Side-chain variants of a minibinder against LolD

The starting design is an 83-residue minibinder that lays a four-stranded sheet across helices and loops of its target, the bacterial lipoprotein-releasing system ATP-binding protein LolD. All structures and binding effects here are model predictions, and experiments might show something different.

Target sequence: MILCRDLEKSYFGKGVETKVLKGVNLTIDRGEFVCIYGKSGSGKSTLLNILGLLDEETGGAYELDGRDVRNFSKKACARIRNRKMGFVFQSYQLIPELNALENIAVPLGYAGKNSKERKKAAQRLLCEFGMEKLEKKYISQMSGGEQQRIAIARAIANEPEILFADEPTGNLDQENSRVVMELLKKLNQNGMTVVMVTHDTAVAEYGTRVIHVEDGKIVEKGGVEK

Starting design: MTVEEKIEKLIELAKKYGYKYKVVEDELHGDTLYIVMFYDGDTLIVKVLLNENSDDIVIHRSFGVSRAGEMFIEEIEDLLFNN

Here is the predicted structure of the unmutated complex.
Amino acid sequence: MILCRDLEKSYFGKGVETKVLKGVNLTIDRGEFVCIYGKSGSGKSTLLNILGLLDEETGGAYELDGRDVRNFSKKACARIRNRKMGFVFQSYQLIPELNALENIAVPLGYAGKNSKERKKAAQRLLCEFGMEKLEKKYISQMSGGEQQRIAIARAIANEPEILFADEPTGNLDQENSRVVMELLKKLNQNGMTVVMVTHDTAVAEYGTRVIHVEDGKIVEKGGVEK
Amino acid sequence: MTVEEKIEKLIELAKKYGYKYKVVEDELHGDTLYIVMFYDGDTLIVKVLLNENSDDIVIHRSFGVSRAGEMFIEEIEDLLFNN
Repeated sequence: MILCRDLEKSYFGKGVETKVLKGVNLTIDRGEFVCIYGKSGSGKSTLLNILGLLDEETGGAYELDGRDVRNFSKKACARIRNRKMGFVFQSYQLIPELNALENIAVPLGYAGKNSKERKKAAQRLLCEFGMEKLEKKYISQMSGGEQQRIAIARAIANEPEILFADEPTGNLDQENSRVVMELLKKLNQNGMTVVMVTHDTAVAEYGTRVIHVEDGKIVEKGGVEK
Repeated sequence: MTVEEKIEKLIELAKKYGYKYKVVEDELHGDTLYIVMFYDGDTLIVKVLLNENSDDIVIHRSFGVSRAGEMFIEEIEDLLFNN
């Protein structure tokens, strides 16, 4: 599914190059739950953004399902993100002007579903998540845990092949963190490929595989595989 | 039509009906999303969502919209889908 060879990322500002990824080699197969673990500033979120087509590498190679991503147009990337990928972020990133149902339904509009199909699909997801009573609520009327579960419902609405999660429990208390992580684990057990970044060792243990990133590189370690 | 041209045409149509509008910029899946909301006084009629990198359009209409509001939404659909 994902293949990276000597993947590099630099940012340029005020004549200064800042190297964030310094030659990352990585393969992710379908059905894995890969946890990218590292401290703040390690490059883990930059790596996730490149894998999710939210940013571009500056060196090396990234192949998605055998295709070099450098050959993708902006429109092709947007279509792939909308149809094949889901995204969950620490800050939820719900659209404040939309209620819970409307937020879940937005990606379905970009998959060509009509208004009735979108509403029914979003209502079914609310029901499956036990959140029917949130349907007409806005962000200010929902807890962080509720917002994140709505964001997950939105992320899976188009039935993506891969779900990217960037610190999905970073703003949640322990009980809501457990609920969200059990949901991601269940999605993976049902065949969803999950790629998650975290700085929390307890959260990383939910994955089927842990990758350590330090100073822009994947590092070898013997203690985490257990 | 660009997203900006679509928004301009929607605003011109709203003026014909005497409707107020609000445009908000946000993000979905790394793409800029524009939420264009139209009001009859303080009553929300419709939300139109336009994506910078897609020609697909999402429309969320309010419940109990007046006949004039229904005609406005139909003209939005004609403007956006029949080009």

Binder Leu28, Leu33, Leu49 and Val58 cover a largely nonpolar patch around target Leu98, Val106 and Tyr110. Charged pairs flank it, binder Asp31 with target Arg81 and binder Lys47 with target Glu102. Each variant is compared with the working design, which is the best so far and initially the starting design. All substitutions are in the binder.

Ile59→Val shortens a fourth-strand residue that only grazes target Ser115 and Arg118. Predicted binding is about the same, and Ile59 stays. The valine has no lasting contact with the target, so the missing methyl group probably contributed little.

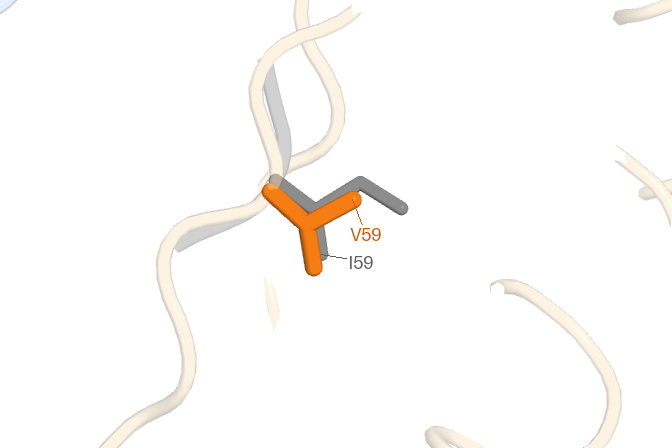
Ile59→Val, with the old side chain in gray and the new in orange; target residues, blue in other close-ups, are too distant to be drawn. Dashes in these pictures mark polar contacts in a single prediction; some don't hold up in repeat predictions, and the text doesn't count them.

Asp31→Ala removes the second-strand carboxylate that forms a salt bridge with target Arg81. This design is predicted to bind worse and is set aside. It cannot be placed reliably on the target, which suggests that the charge pair helps locate the sheet.

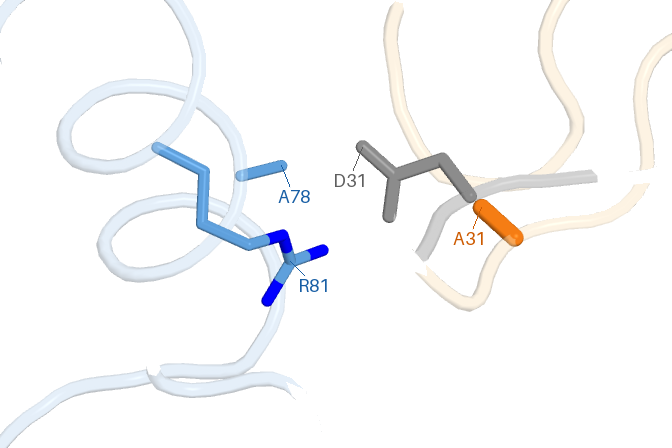
Asp31→Ala beside target Ala78 and Arg81.

In the third strand, Leu50→Ala trims a side chain at the fringe of target Tyr110. The prediction hardly changes, and the working design keeps leucine. Alanine brushes Tyr110 just as lightly. Neighboring side chains in a strand point to opposite faces, so with Leu49 facing the target, position 50 probably points mostly away.

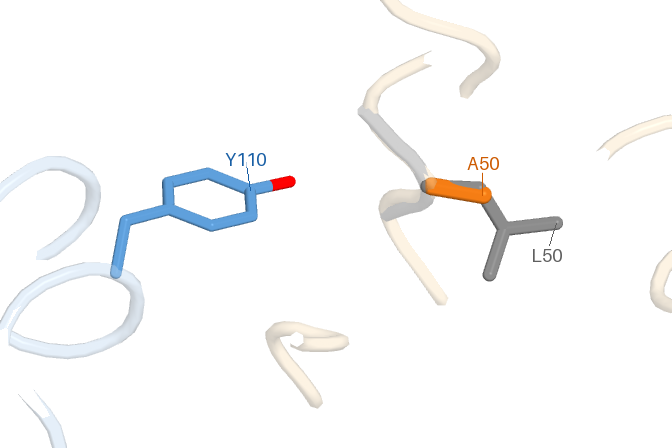
Leu50→Ala with target Tyr110.

Lys47→Asn replaces a third-strand lysine that lies against target Glu102, pairs with its charge, and hydrogen-bonds to target Tyr138 and the Glu97 backbone. Binding is predicted to be worse, so lysine stays. No dependable pose emerges; a short, neutral amide presumably lacks both the reach and the charge for these partners.

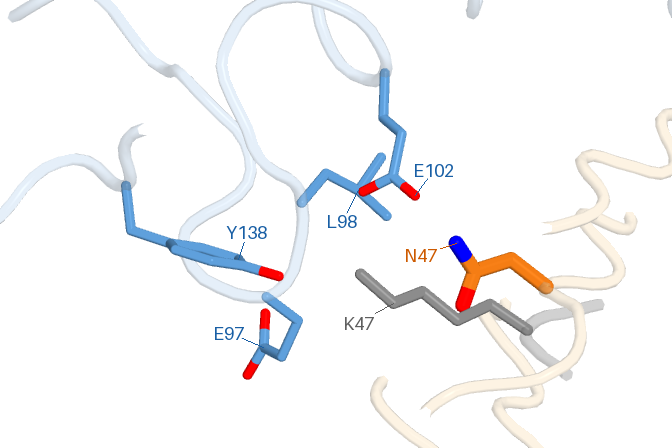
Lys47→Asn among target Glu97, Leu98, Glu102 and Tyr138.

Asn53→Glu puts an acid in a binder loop, where asparagine skims target Lys75 and Ala78. The result is predicted to bind better and becomes the working design. Glu53 itself remains peripheral, but binder Asp31 and Ser54 gain hydrogen bonds to target Asn82, and Ser54 settles against Ala78. Negative charge may draw the loop toward this lysine- and arginine-rich helix without forming a salt bridge of its own.

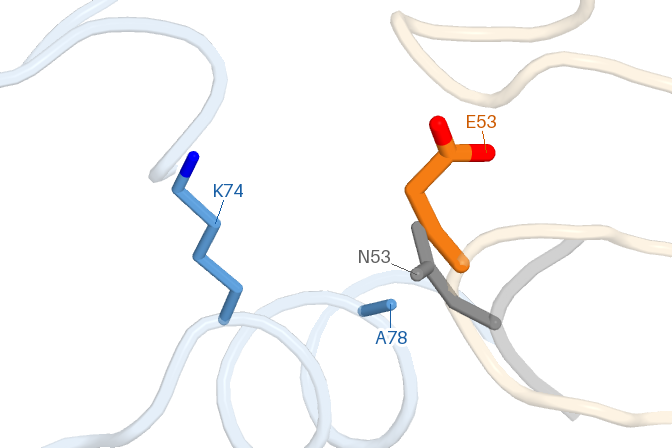
Asn53→Glu near target Lys74 and Ala78.

Lys47→Asp reverses the charge facing target Glu102, Tyr138 and the Glu97 backbone. Predicted binding is far worse, and the substitution is dropped. Although there is no trustworthy pose to inspect, repulsion from the target's glutamates would explain a heavier penalty than asparagine incurs.

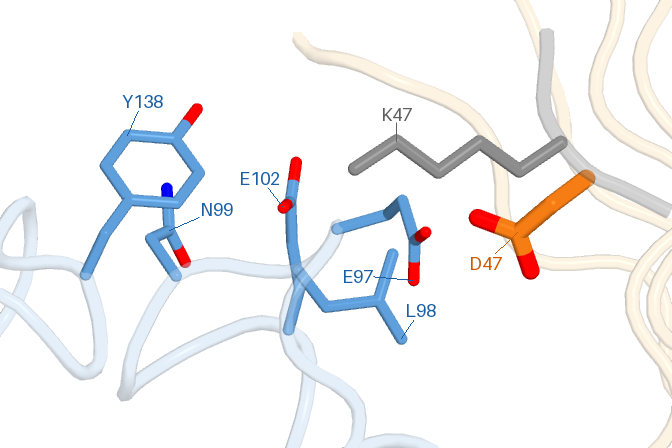
Lys47→Asp with target Glu97, Leu98, Asn99, Glu102 and Tyr138.

Lys47→Arg offers the same target partners a larger cation. It is predicted to bind worse, and lysine is retained. Arginine keeps the Glu102 salt bridge and the Glu97 backbone bond and touches target Leu98, but loses the bond to Tyr138. Binder Ile35 and Leu49 also part from target Ile95 and Leu98, respectively. Charge alone seems insufficient, perhaps because the broad guanidinium group fits less neatly than lysine's compact tip.

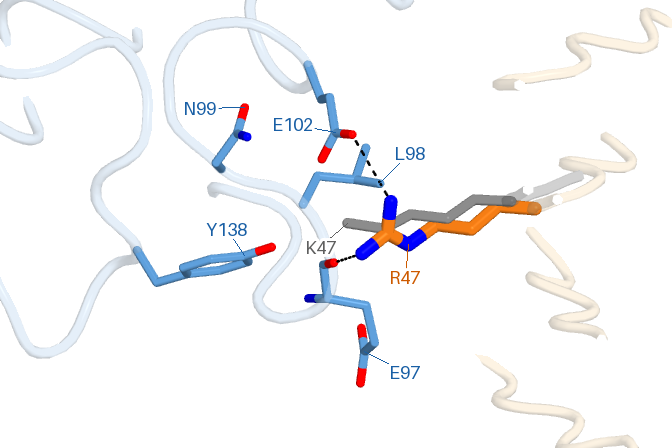
Lys47→Arg with target Glu97, Leu98, Asn99, Glu102 and Tyr138.

His60→Phe exchanges rings in the fourth strand, where histidine rests on target Leu98 and Glu102 and hydrogen-bonds to the latter's backbone. This variant is predicted to bind far better and takes over as the working design. Phenylalanine gives up the hydrogen bond but keeps both neighbors and reaches target Val106. Elsewhere, binder Leu28 meets target Arg154, binder Val58 meets target Arg118, and binder Asn51 hydrogen-bonds to target Tyr110, while binder Leu49 leaves Leu98. A nonpolar ring likely suits this surface because it sheds water more cheaply than histidine does.

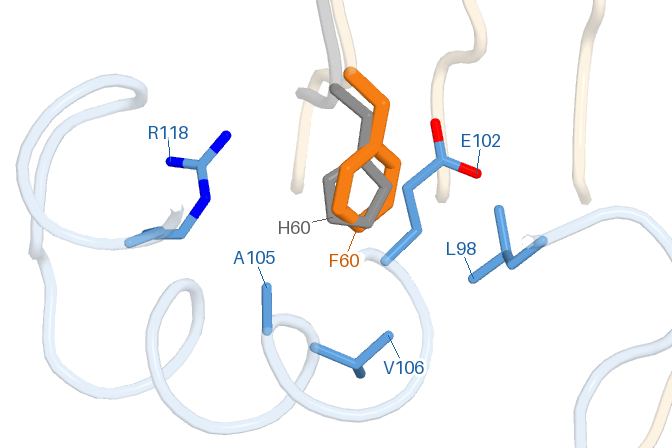
His60→Phe among target Leu98, Glu102, Ala105, Val106 and Arg118.

Leu28→Phe/Phe63→Asp alters a first-strand leucine touching target Gln93 and Arg154, along with a loop phenylalanine that has no stable partner. The pair is predicted to bind better, and both substitutions are carried forward. Phe28 lies against target Ile95, Tyr110 and Arg154, while Asp63 forms salt bridges with target Lys119 and Lys136. Packing rearranges around binder Ile35, Leu49 and Phe60, and binder Asp31 loses its bond to target Asn82. Either the ring or the new charge pairs could be responsible, since they arrive together.

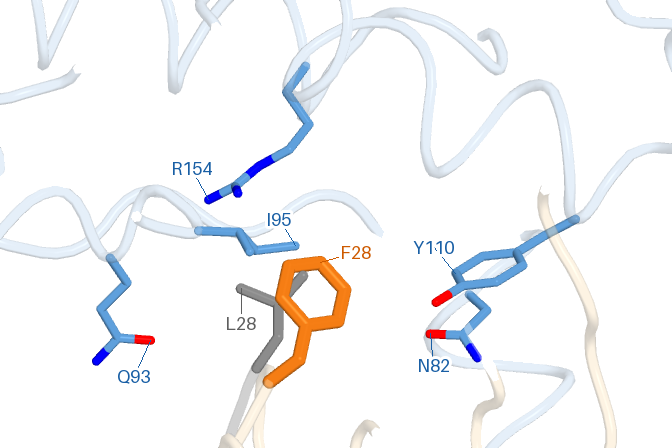
Leu28→Phe with target Asn82, Gln93, Ile95, Tyr110 and Arg154.

Asp55→Glu lengthens a fourth-strand acid that sits against target Lys75 in a salt bridge. Modelled binding holds level, so aspartate remains. Glutamate preserves that interaction, suggesting that the flexible lysine accommodates either length. An added bridge from binder Asp56 to target Arg79 brings no evident benefit.

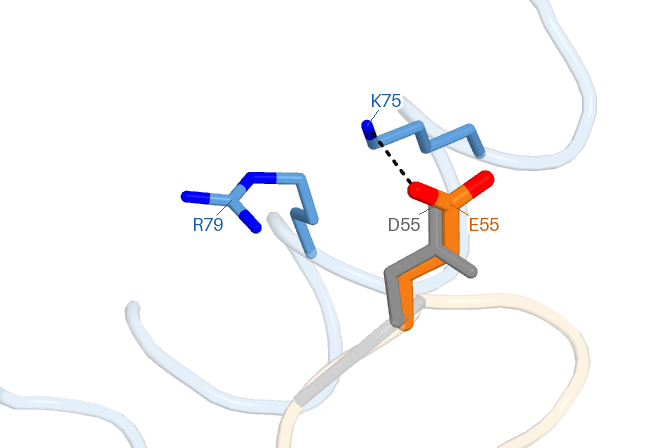
Asp55→Glu beside target Lys75 and Arg79.

Phe28→Thr/His29→Phe changes the ring on target Ile95, Tyr110 and Arg154 and the adjacent loop histidine on target Phe87 and Phe89. The combination is predicted to bind worse, and neither is kept. Thr28 contacts only target Gln93. Phe29 retains the aromatic neighbors and adds Arg154 and a backbone hydrogen bond to target Arg81, but binder Leu33 and Asp55 lose packing against target Ile95 and Lys75, respectively. The cost may lie in this rearrangement and cannot be assigned to either substitution alone.

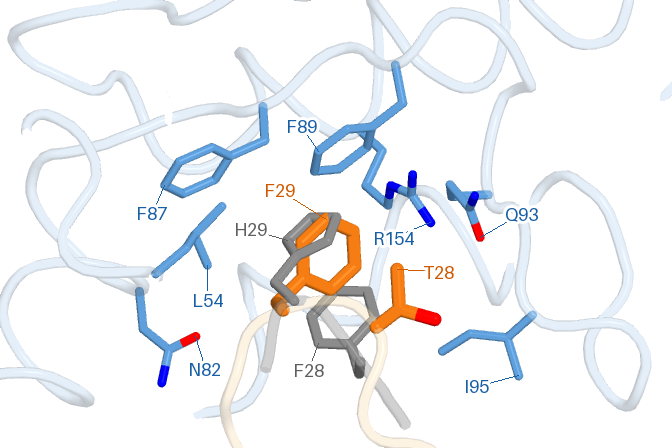
Phe28→Thr/His29→Phe with target residues including Phe87, Phe89, Gln93, Ile95 and Arg154.

Gly30→Pro/Phe60→Tyr stiffens a loop that grazes target Leu54 and adds a hydroxyl to the ring seated on target Leu98, Glu102, Ala105 and Val106. The design is predicted to bind far worse and is discarded. Its placement is uncertain. Proline might distort the turn, or the hydroxyl might be buried without a partner, and the two effects cannot be separated.

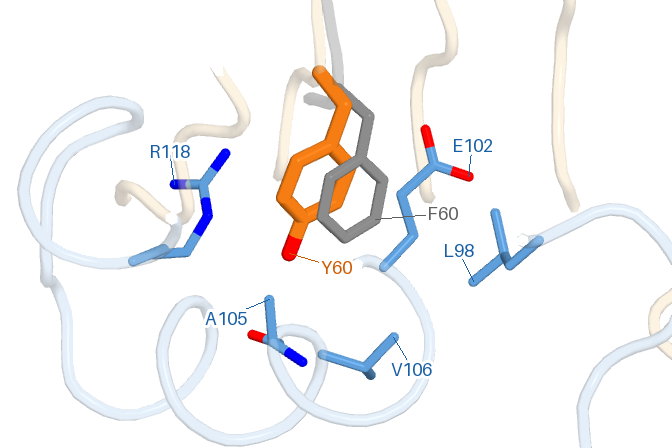
Phe60→Tyr laid onto the earlier design's pose, with target Leu98, Glu102, Ala105, Val106 and Arg118.

Phe28→Lys swaps the ring contacting target Ile95, Tyr110 and Arg154 for a flexible cation. Predicted binding is essentially unchanged, and Phe28 stays. Lysine merely brushes target Gln93, while binder Asp31, Ile35 and Leu49 regain target Asn82, Ile95 and Val106, respectively, and some packing on target Leu98 and Ala105 is lost. The ring appears dispensable, possibly because its neighbors compensate.

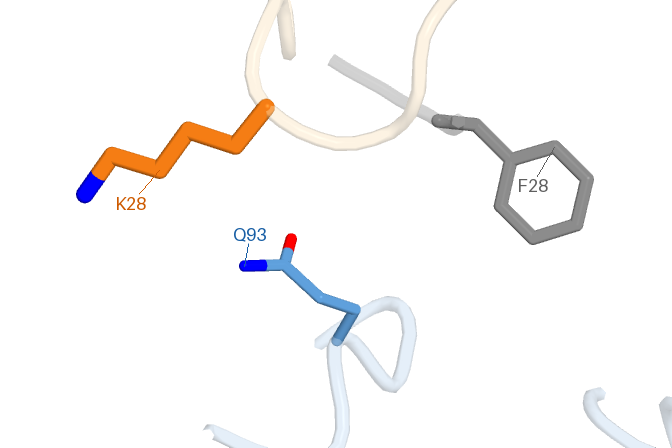
Phe28→Lys near target Gln93, with the old binder laid onto the new pose.

Phe60→Trp enlarges the ring lying on target Leu98, Glu102, Ala105 and Val106. Far worse binding is predicted, so phenylalanine is kept. The binder shifts, and tryptophan touches only Leu98 and Glu102. Binder His29, Lys47 and Leu49 lose packing on target Phe89, Glu102 and Leu98, respectively. The indole is probably too bulky to let the sheet sit as before.

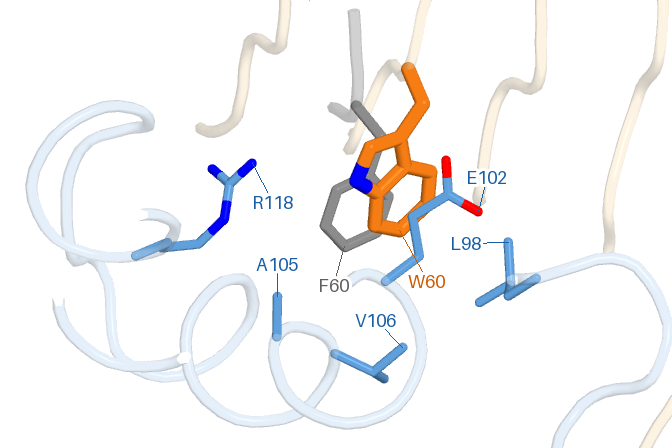
Phe60→Trp among target Leu98, Glu102, Ala105, Val106 and Arg118.

Phe28→Leu/Ser54→Thr replaces the ring on target Ile95, Tyr110 and Arg154, plus a loop serine that touches target Ala78 and makes a backbone hydrogen bond to Arg79. It is predicted to bind about as well, leaving the working design unchanged. Leucine contacts target Gln93, Ile95 and Arg154, and threonine keeps serine's interactions while also leaning on Arg79. Both positions seem tolerant, though opposing effects could cancel.

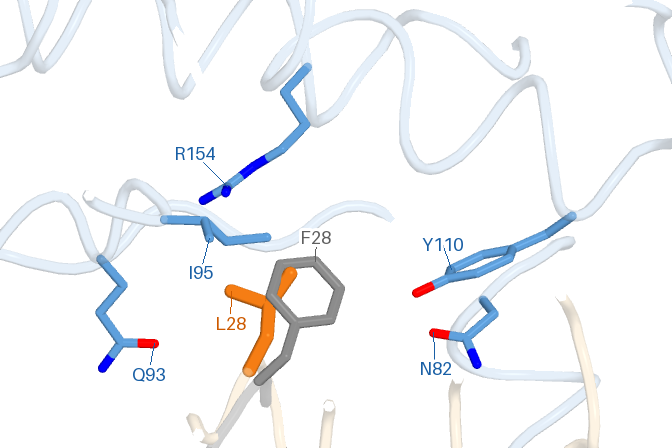
Phe28→Leu with target Asn82, Gln93, Ile95, Tyr110 and Arg154.

Asp55→Ala removes the acid paired with target Lys75. This variant is predicted to bind far worse and is not adopted. It has no well-defined pose, but because glutamate is tolerated here, the negative charge is probably what matters.

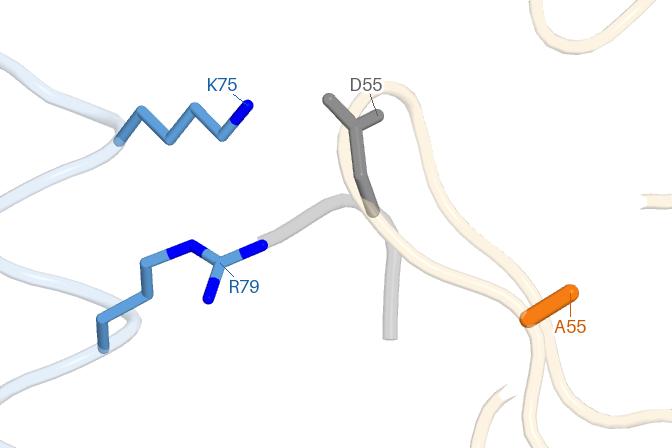
Asp55→Ala laid onto the earlier design's pose, beside target Lys75 and Arg79.

Ile35→Tyr puts an aromatic ring in the second strand, where isoleucine rests against target Glu97. Binding is predicted to be far worse, and isoleucine stays. With no reliable pose, contacts cannot explain the loss, though tyrosine may crowd the target loop from Ile95 to Leu98.

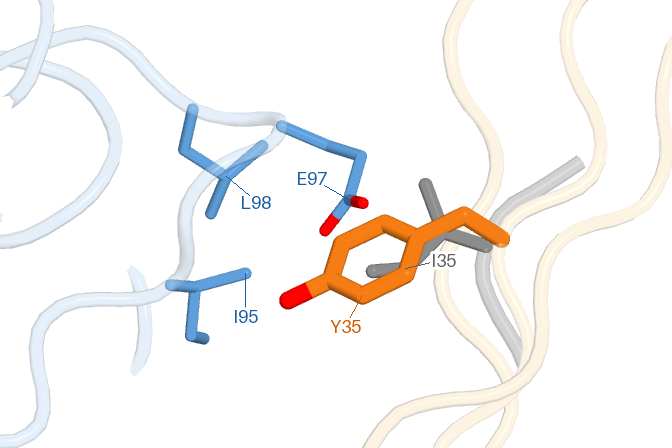
Ile35→Tyr laid onto the earlier design's pose, with target Ile95, Glu97 and Leu98.

The best design of the series carries Leu28→Phe/Asn53→Glu/His60→Phe/Phe63→Asp. It is predicted to bind far better than the starting design, and its interface is modelled with confidence.

Final design: MTVEEKIEKLIELAKKYGYKYKVVEDEFHGDTLYIVMFYDGDTLIVKVLLNEESDDIVIFRSDGVSRAGEMFIEEIEDLLFNN

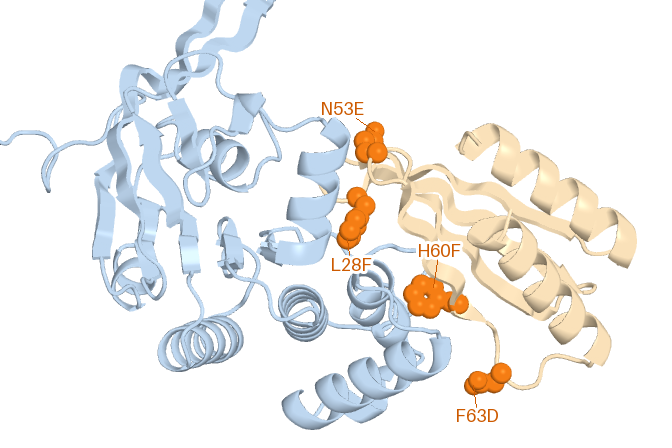
The final complex, with the target in pale blue, the binder in pale orange and the side chains that differ from the start as orange spheres.

Against LolD, the predictions favor a closely fitted nonpolar center bordered by complementary charges. Binder position 60 does best with phenylalanine, against target Leu98, Glu102, Ala105 and Val106. Position 47 prefers lysine, even over arginine, for target Glu102, Tyr138 and the Glu97 backbone. The target's basic helix calls for acids in the binder: aspartate at 31 for Arg81, aspartate or glutamate at 55 for Lys75, and glutamate nearby at 53. Binder Asp63 complements target Lys119 and Lys136, although its contribution is never tested alone.

Binder positions 28, 50 and 59 accept the single substitutions tried. The predictions argue against removing the acids at 31 or 55, neutralizing or reversing the charge at 47, and adding the bulk of tryptophan at 60 or tyrosine at 35. Phe28→Thr/His29→Phe and Gly30→Pro/Phe60→Tyr are disfavored as pairs, with the share of each substitution unresolved.